Scientist: The target is a MarR family transcriptional regulator from Pseudomonadota, with this sequence: MTTQNEKTELLQLADFLPYRLATLANRISYAIAEAYSSRFHLTIPAWRVMAVLGLEDNLTAADLVSRTAMDKVAISRAVSSLLDMECIHRELDEDDRRRALLTLTPKGRDIYQRIIPLARCYEQDLLNQLSDEEQQALKQITNKLQKRVNQWERNNVNPATLNKE

The starting design is a 68-residue minibinder: RRVRYSDFPDEEEFRRWFERAARSRDRGARRQAFNAFYDFLGLEPDAFEDDLEGLPDSYFDEAARVLR

Where do they meet?

Colleague: All structures and shifts in binding here are computed, with none measured. The site centres on a target helix running through K72, V73, S76, R77, S80, L83 and D84, and takes in A61 and the strand residue R90. The binder covers it mainly with its second and third helices and the loop between them. Each mutant is built on, and compared with, the best design so far, the incumbent.

Scientist: In the binder's second helix, L41 rests against target S76. What does L41D do?

Colleague: It is predicted to impair binding severely, and the mutant has no reliable placement on the target. Aspartate is short and charged, so burying it in leucine's place probably means shedding water with little in return.

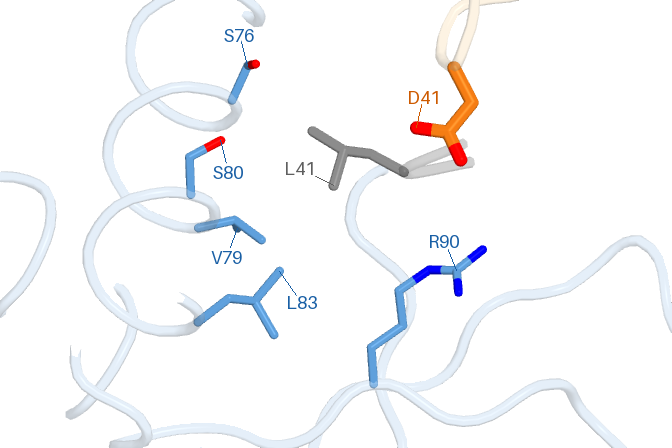
L41D overlaid on the earlier pose near target S76, V79 and L83, with the old side chain gray, the new one orange and target residues blue. Throughout, dashed lines are the polar contacts of just the one model drawn; a bond that most other predictions lack is treated as absent in the text.

Scientist: Binder P56, in the loop, grazes target R77, while E62 in the third helix forms a salt bridge with it. How about P56V with E62D?

Colleague: That mutant is far less likely to bind, by the model, and its pose is uncertain. Aspartate keeps the charge but may fall short of the arginine, and losing proline may loosen the loop. Either could be responsible.

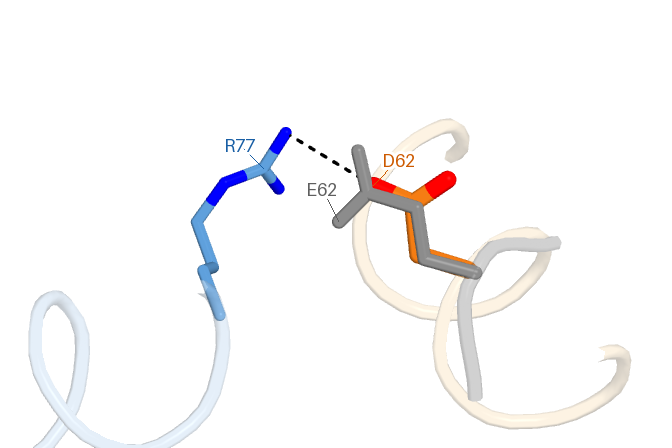
The binder's E62D change beside target R77.

Scientist: Take Y38M, L41E, P45E and R65H. Besides L41, these replace binder Y38, which lies against target K72 and hydrogen-bonds to the V73 backbone; P45, which brushes K72; and R65, which pairs with target D84.

Colleague: Together they are predicted to impair binding greatly, leaving no convincing complex. An acid again replaces the leucine, while methionine lacks tyrosine's hydroxyl and histidine is mostly uncharged. Several losses may add up.

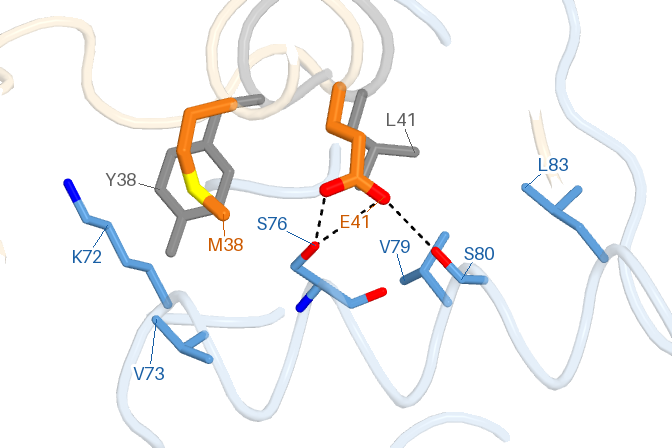
Binder changes L41E and Y38M with target K72, V73 and S76.

Scientist: What if three of those positions get Y38A, L41V and R65E, along with V66I? Binder V66 sits in the third helix against target S80 and L83.

Colleague: By the model, this mutant is much less likely to bind. Its contacts can't be trusted, but alanine and valine could leave gaps, and glutamate would face the like charge of target D84. The changes can't be judged separately.

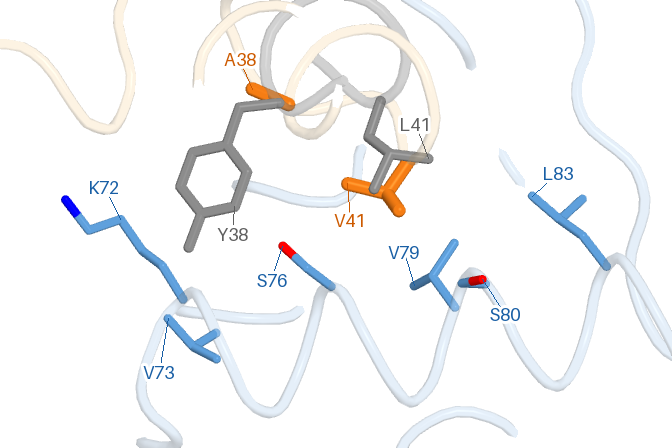
Binder changes L41V and Y38A near target K72, V73 and S76.

Scientist: Next is F40L, L43Y, D46Q and P56F. Binder F40 leans on target R90 and hydrogen-bonds to it through its backbone. In the loop, L43 meets target A61 and S76, D46 pairs with K72, and P56 skims R77.

Colleague: The set is predicted to impair binding sharply, with no dependable pose. Tyrosine may be too bulky for the leucine's space, and neutral glutamine cannot keep a salt bridge, though the other changes may matter too.

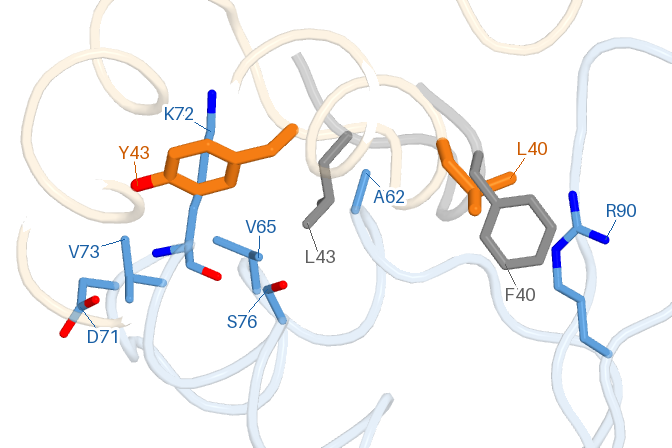
L43Y and F40L superimposed on the earlier pose, among target A62, K72, S76 and R90.

Scientist: And F34L with P56F? Binder F34, in the second helix, has only a glancing contact with target V73, as P56 does with R77.

Colleague: The pair is far less likely to bind, by the model, and finds no clear position. Such faint contacts don't explain that. The original residues may help hold the binder's own shape.

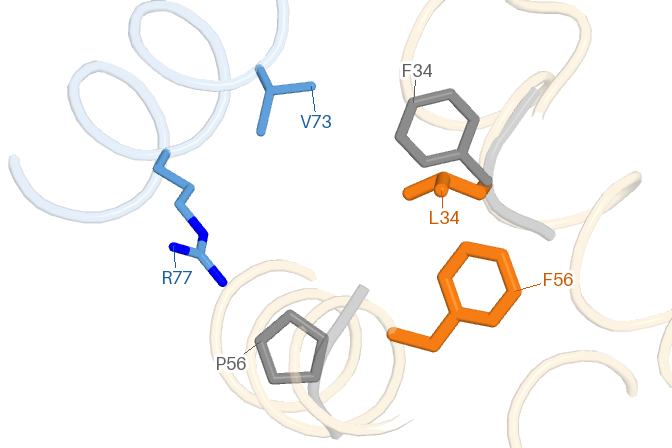
Binder changes F34L and P56F with target V73 and R77.

Scientist: F37, in the same binder helix, just reaches target S76 and S80. What happens with F37T alone?

Colleague: It is predicted to impair binding heavily, and the docking becomes uncertain. The ring may fill space that supports the interface, and threonine is both smaller and less suited to a helix.

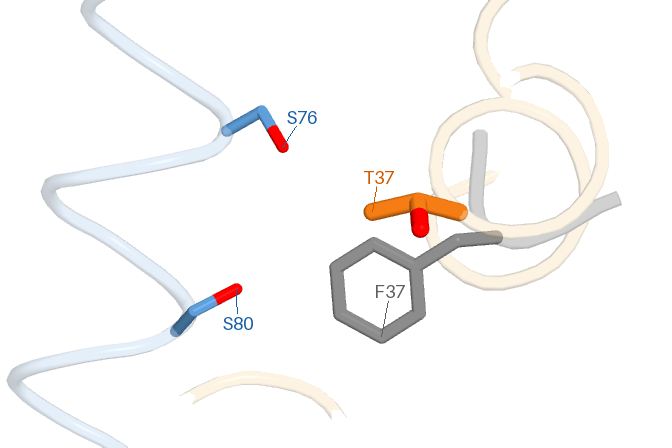
The binder's F37T change next to target S76 and S80.

Scientist: What about V66A, where the binder's valine presses on target S80 and L83?

Colleague: This mutant is more likely to bind, by the model, and becomes the incumbent. Alanine keeps both contacts. Elsewhere, binder L43 shifts from target S76 to A62, and binder Y59 settles against target V73. A smaller, helix-friendly side chain perhaps lets the binder seat more comfortably.

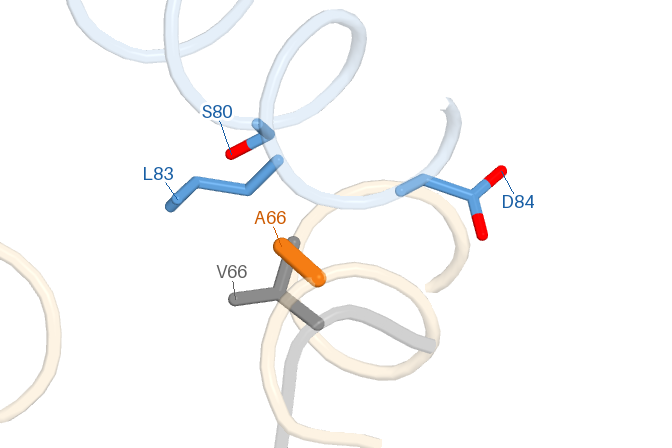
The binder's V66A change beside target S80, L83 and D84.

Scientist: With A66 in place, consider P56Y and E62R, which alter the binder's light touch on target R77 and its salt bridge to it.

Colleague: They are predicted to impair binding drastically, and no credible pose emerges. Arginine opposite arginine plausibly turns attraction into repulsion, but the lost proline could contribute.

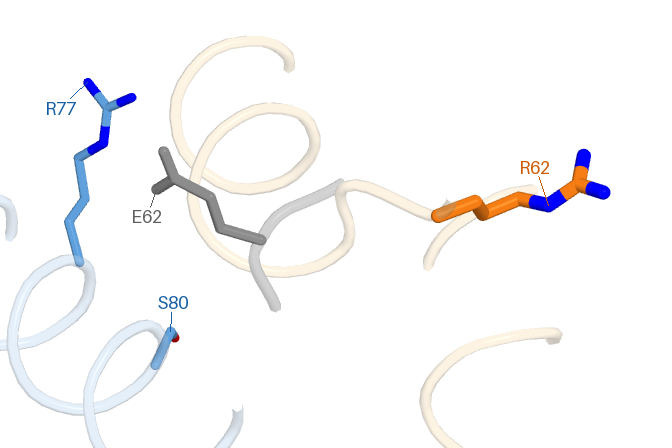
E62R mapped onto the earlier pose near target R77 and S80.

Scientist: Binder G42, in the loop, hardly reaches target A62 and R98. How does G42E fare?

Colleague: It is less likely to bind, by the model. Yet the glutamate lies along target R98, R99 and A100 and hydrogen-bonds to the backbone of R99 and A100. Those gains don't explain the result. Glycine may permit a turn that a residue with a side chain strains.

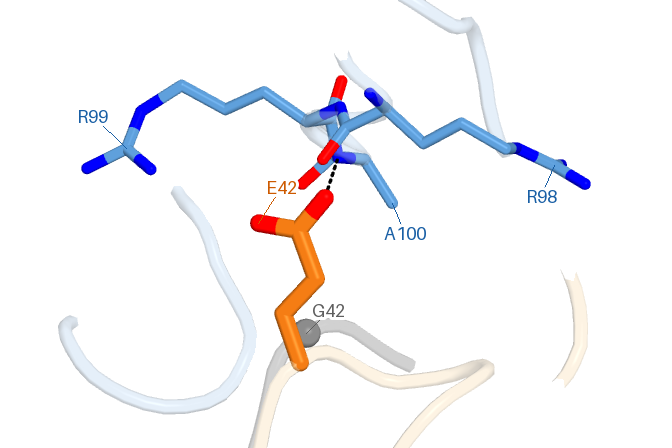
The binder's G42E change alongside target R98, R99 and A100.

Scientist: Now S6A, D10S, F37Y and E49D. Binder F37 lightly touches target S76 and S80, and the others are loop residues with no lasting target contact.

Colleague: The combination is predicted to improve binding, and all four changes enter the incumbent. Y37 hydrogen-bonds to target S80, while the others still make no steady contact. Keeping the ring and adding a hydroxyl is a plausible explanation that also fits F37T, but no mutant isolates it.

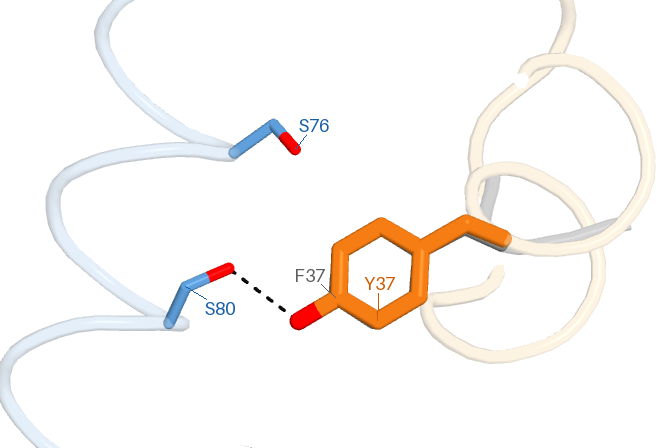
The binder's F37Y change with target S76 and S80.

Scientist: What of E11D with E62K? In the binder's first helix, E11 began in a salt bridge with target R90 but now only grazes it. E62 still pairs with target R77.

Colleague: By the model, the mutant is much less likely to bind, and it lacks a trustworthy pose. Lysine, like arginine before it, may repel target R77, although the effect of E11D can't be separated out.

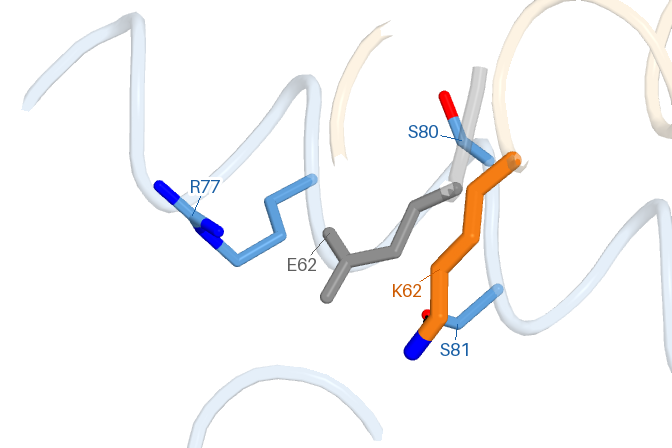
The binder's E62K change near target R77, S80 and S81.

Scientist: Back at binder L41, against target S76, what does L41Y do?

Colleague: It is predicted to impair binding severely, with the placement left unresolved. Since both a small acid and a large aromatic fare badly as single changes, this spot seems to need leucine's size as well as its nonpolar character.

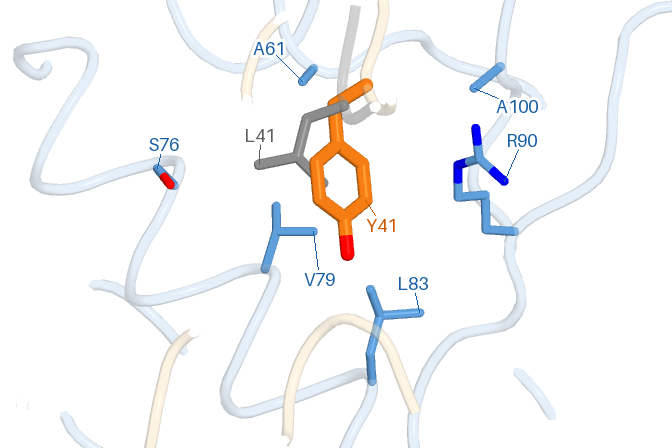
L41Y overlaid on the earlier pose, amid target S76, V79, L83 and R90.

Scientist: Suppose Y38E, F40Q, L41W and L43Y come together. The old binder residues contact, in order, target K72 and V73; R90; S76; and A61 and A62.

Colleague: That mutant is far less likely to bind, by the model, with no settled arrangement. Two rings give way to polar chains and two leucines to bulky rings, which probably spoils the fit of the whole patch.

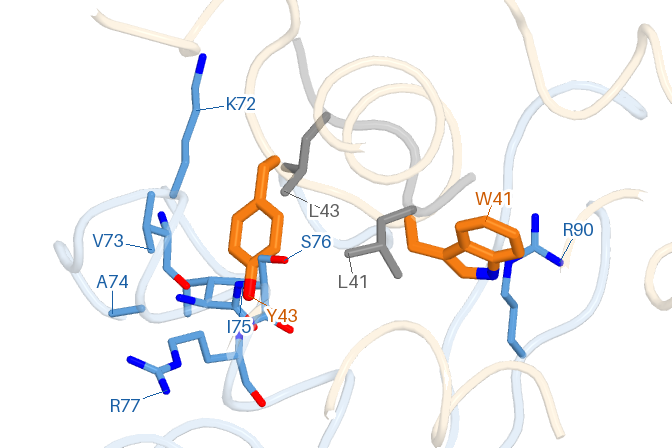
L43Y and L41W placed on the earlier pose, with target K72, V73, S76 and R90.

Scientist: And L43T by itself, where the binder's loop meets target A61 and A62?

Colleague: This single change is predicted to impair binding greatly. No reliable contacts can be read, but target alanines offer a low, nonpolar surface, which a shorter, more polar threonine would likely cover poorly.

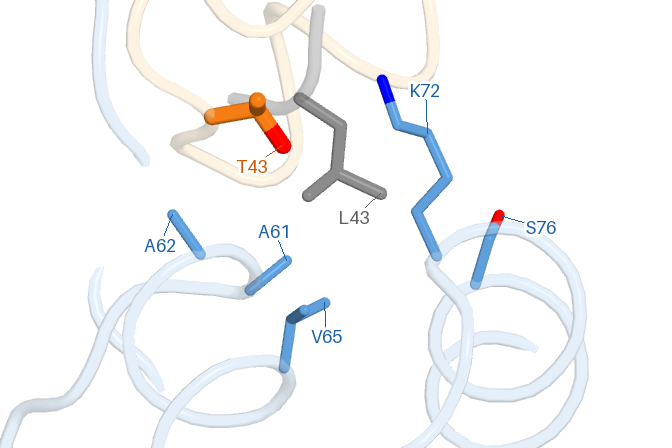
The binder's L43T change by target A61, A62 and V65.

Scientist: How about V3T, Y38L, D49E and E62T? Binder V3 and D49 have no steady partner on the target, Y38 engages target K72 and V73, and E62 bridges to R77.

Colleague: The mutant is less likely to bind, by the model, though it keeps a pose. L38 merely brushes target K72 and S76, and T62 rests on target S80 and S81. Binder F34 gains packing against target V73, as Y37 does against S80, but binder L55 and Y59 leave V73, and S58 loses its hydrogen bond to R77. The new packing apparently can't repay these losses, along with Y38's hydrogen bond and E62's salt bridge.

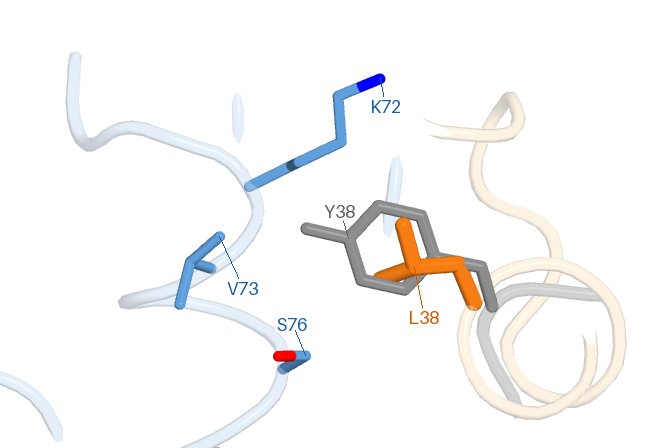
The binder's Y38L change with target K72, V73 and S76.

Scientist: What do E11R and E53D do? Binder E11 is at the fringe of target R90, and E53, in the loop, has no regular target contact.

Colleague: They are predicted to improve binding, and both join the incumbent. R11 lies close to target R90, a like charge, D53 makes no steady contact, and binder P56 now sits against target R77. That packing may help, but the contacts don't really explain the gain, and neither change can be credited alone.

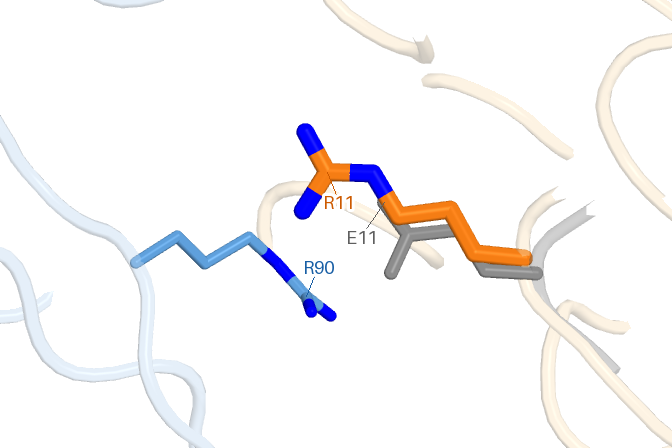
The binder's E11R change beside target R90.

Scientist: Consider E44Y, L55S, E62D and A63S. In the binder's loop, the E44 backbone hydrogen-bonds to target K72, and L55 covers target V73. In its third helix, E62 pairs with target R77 and A63 skims S80.

Colleague: These are predicted to impair binding sharply, leaving the pose in doubt. Serine would give up nonpolar cover for the valine, and aspartate may again be too short, but the blame can't be divided.

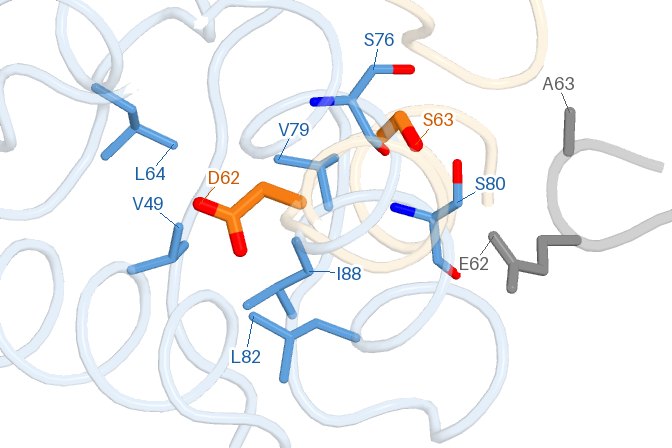
E62D and A63S superimposed on the earlier pose, with target S76, V79, S80 and L82.

Scientist: Which design comes out best overall?

Colleague: The one carrying S6A, D10S, E11R, F37Y, E49D, E53D and V66A. By the model, it is far more likely to bind than the starting design, and its interface is confidently predicted. Its sequence is: RRVRYADFPSREEFRRWFERAARSRDRGARRQAFNAYYDFLGLEPDAFDDDLDGLPDSYFDEAARALR

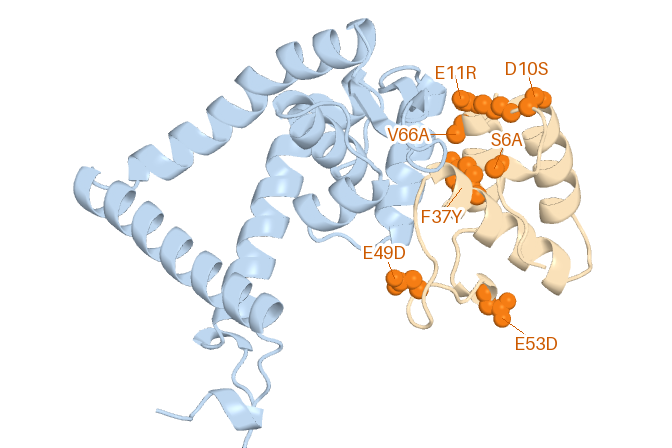
The whole final complex, with the target pale blue, the binder pale orange and side chains that differ from the start as orange spheres.

Scientist: So what does this target want from a binder?

Colleague: Judging by single changes, the predictions favor leucine at binder position 41 against target S76, leucine at 43 over target A61 and A62, glycine between them, and a small alanine at 66 against target S80 and L83. They also favor a ring at binder position 37, where tyrosine can hydrogen-bond to target S80.

With less certainty, since the changes came in groups, they favor keeping binder Y38 on target K72 and V73, F40 on R90, L55 on V73, and P56 on R77. The best design also matches charges, with binder E62 facing target R77, D46 facing K72, and R65 facing D84.

They disfavor acids or large rings at binder position 41, threonine at 37 or 43, and probably a positive charge at 62. As G42E shows, adding contacts is not enough to improve predicted binding.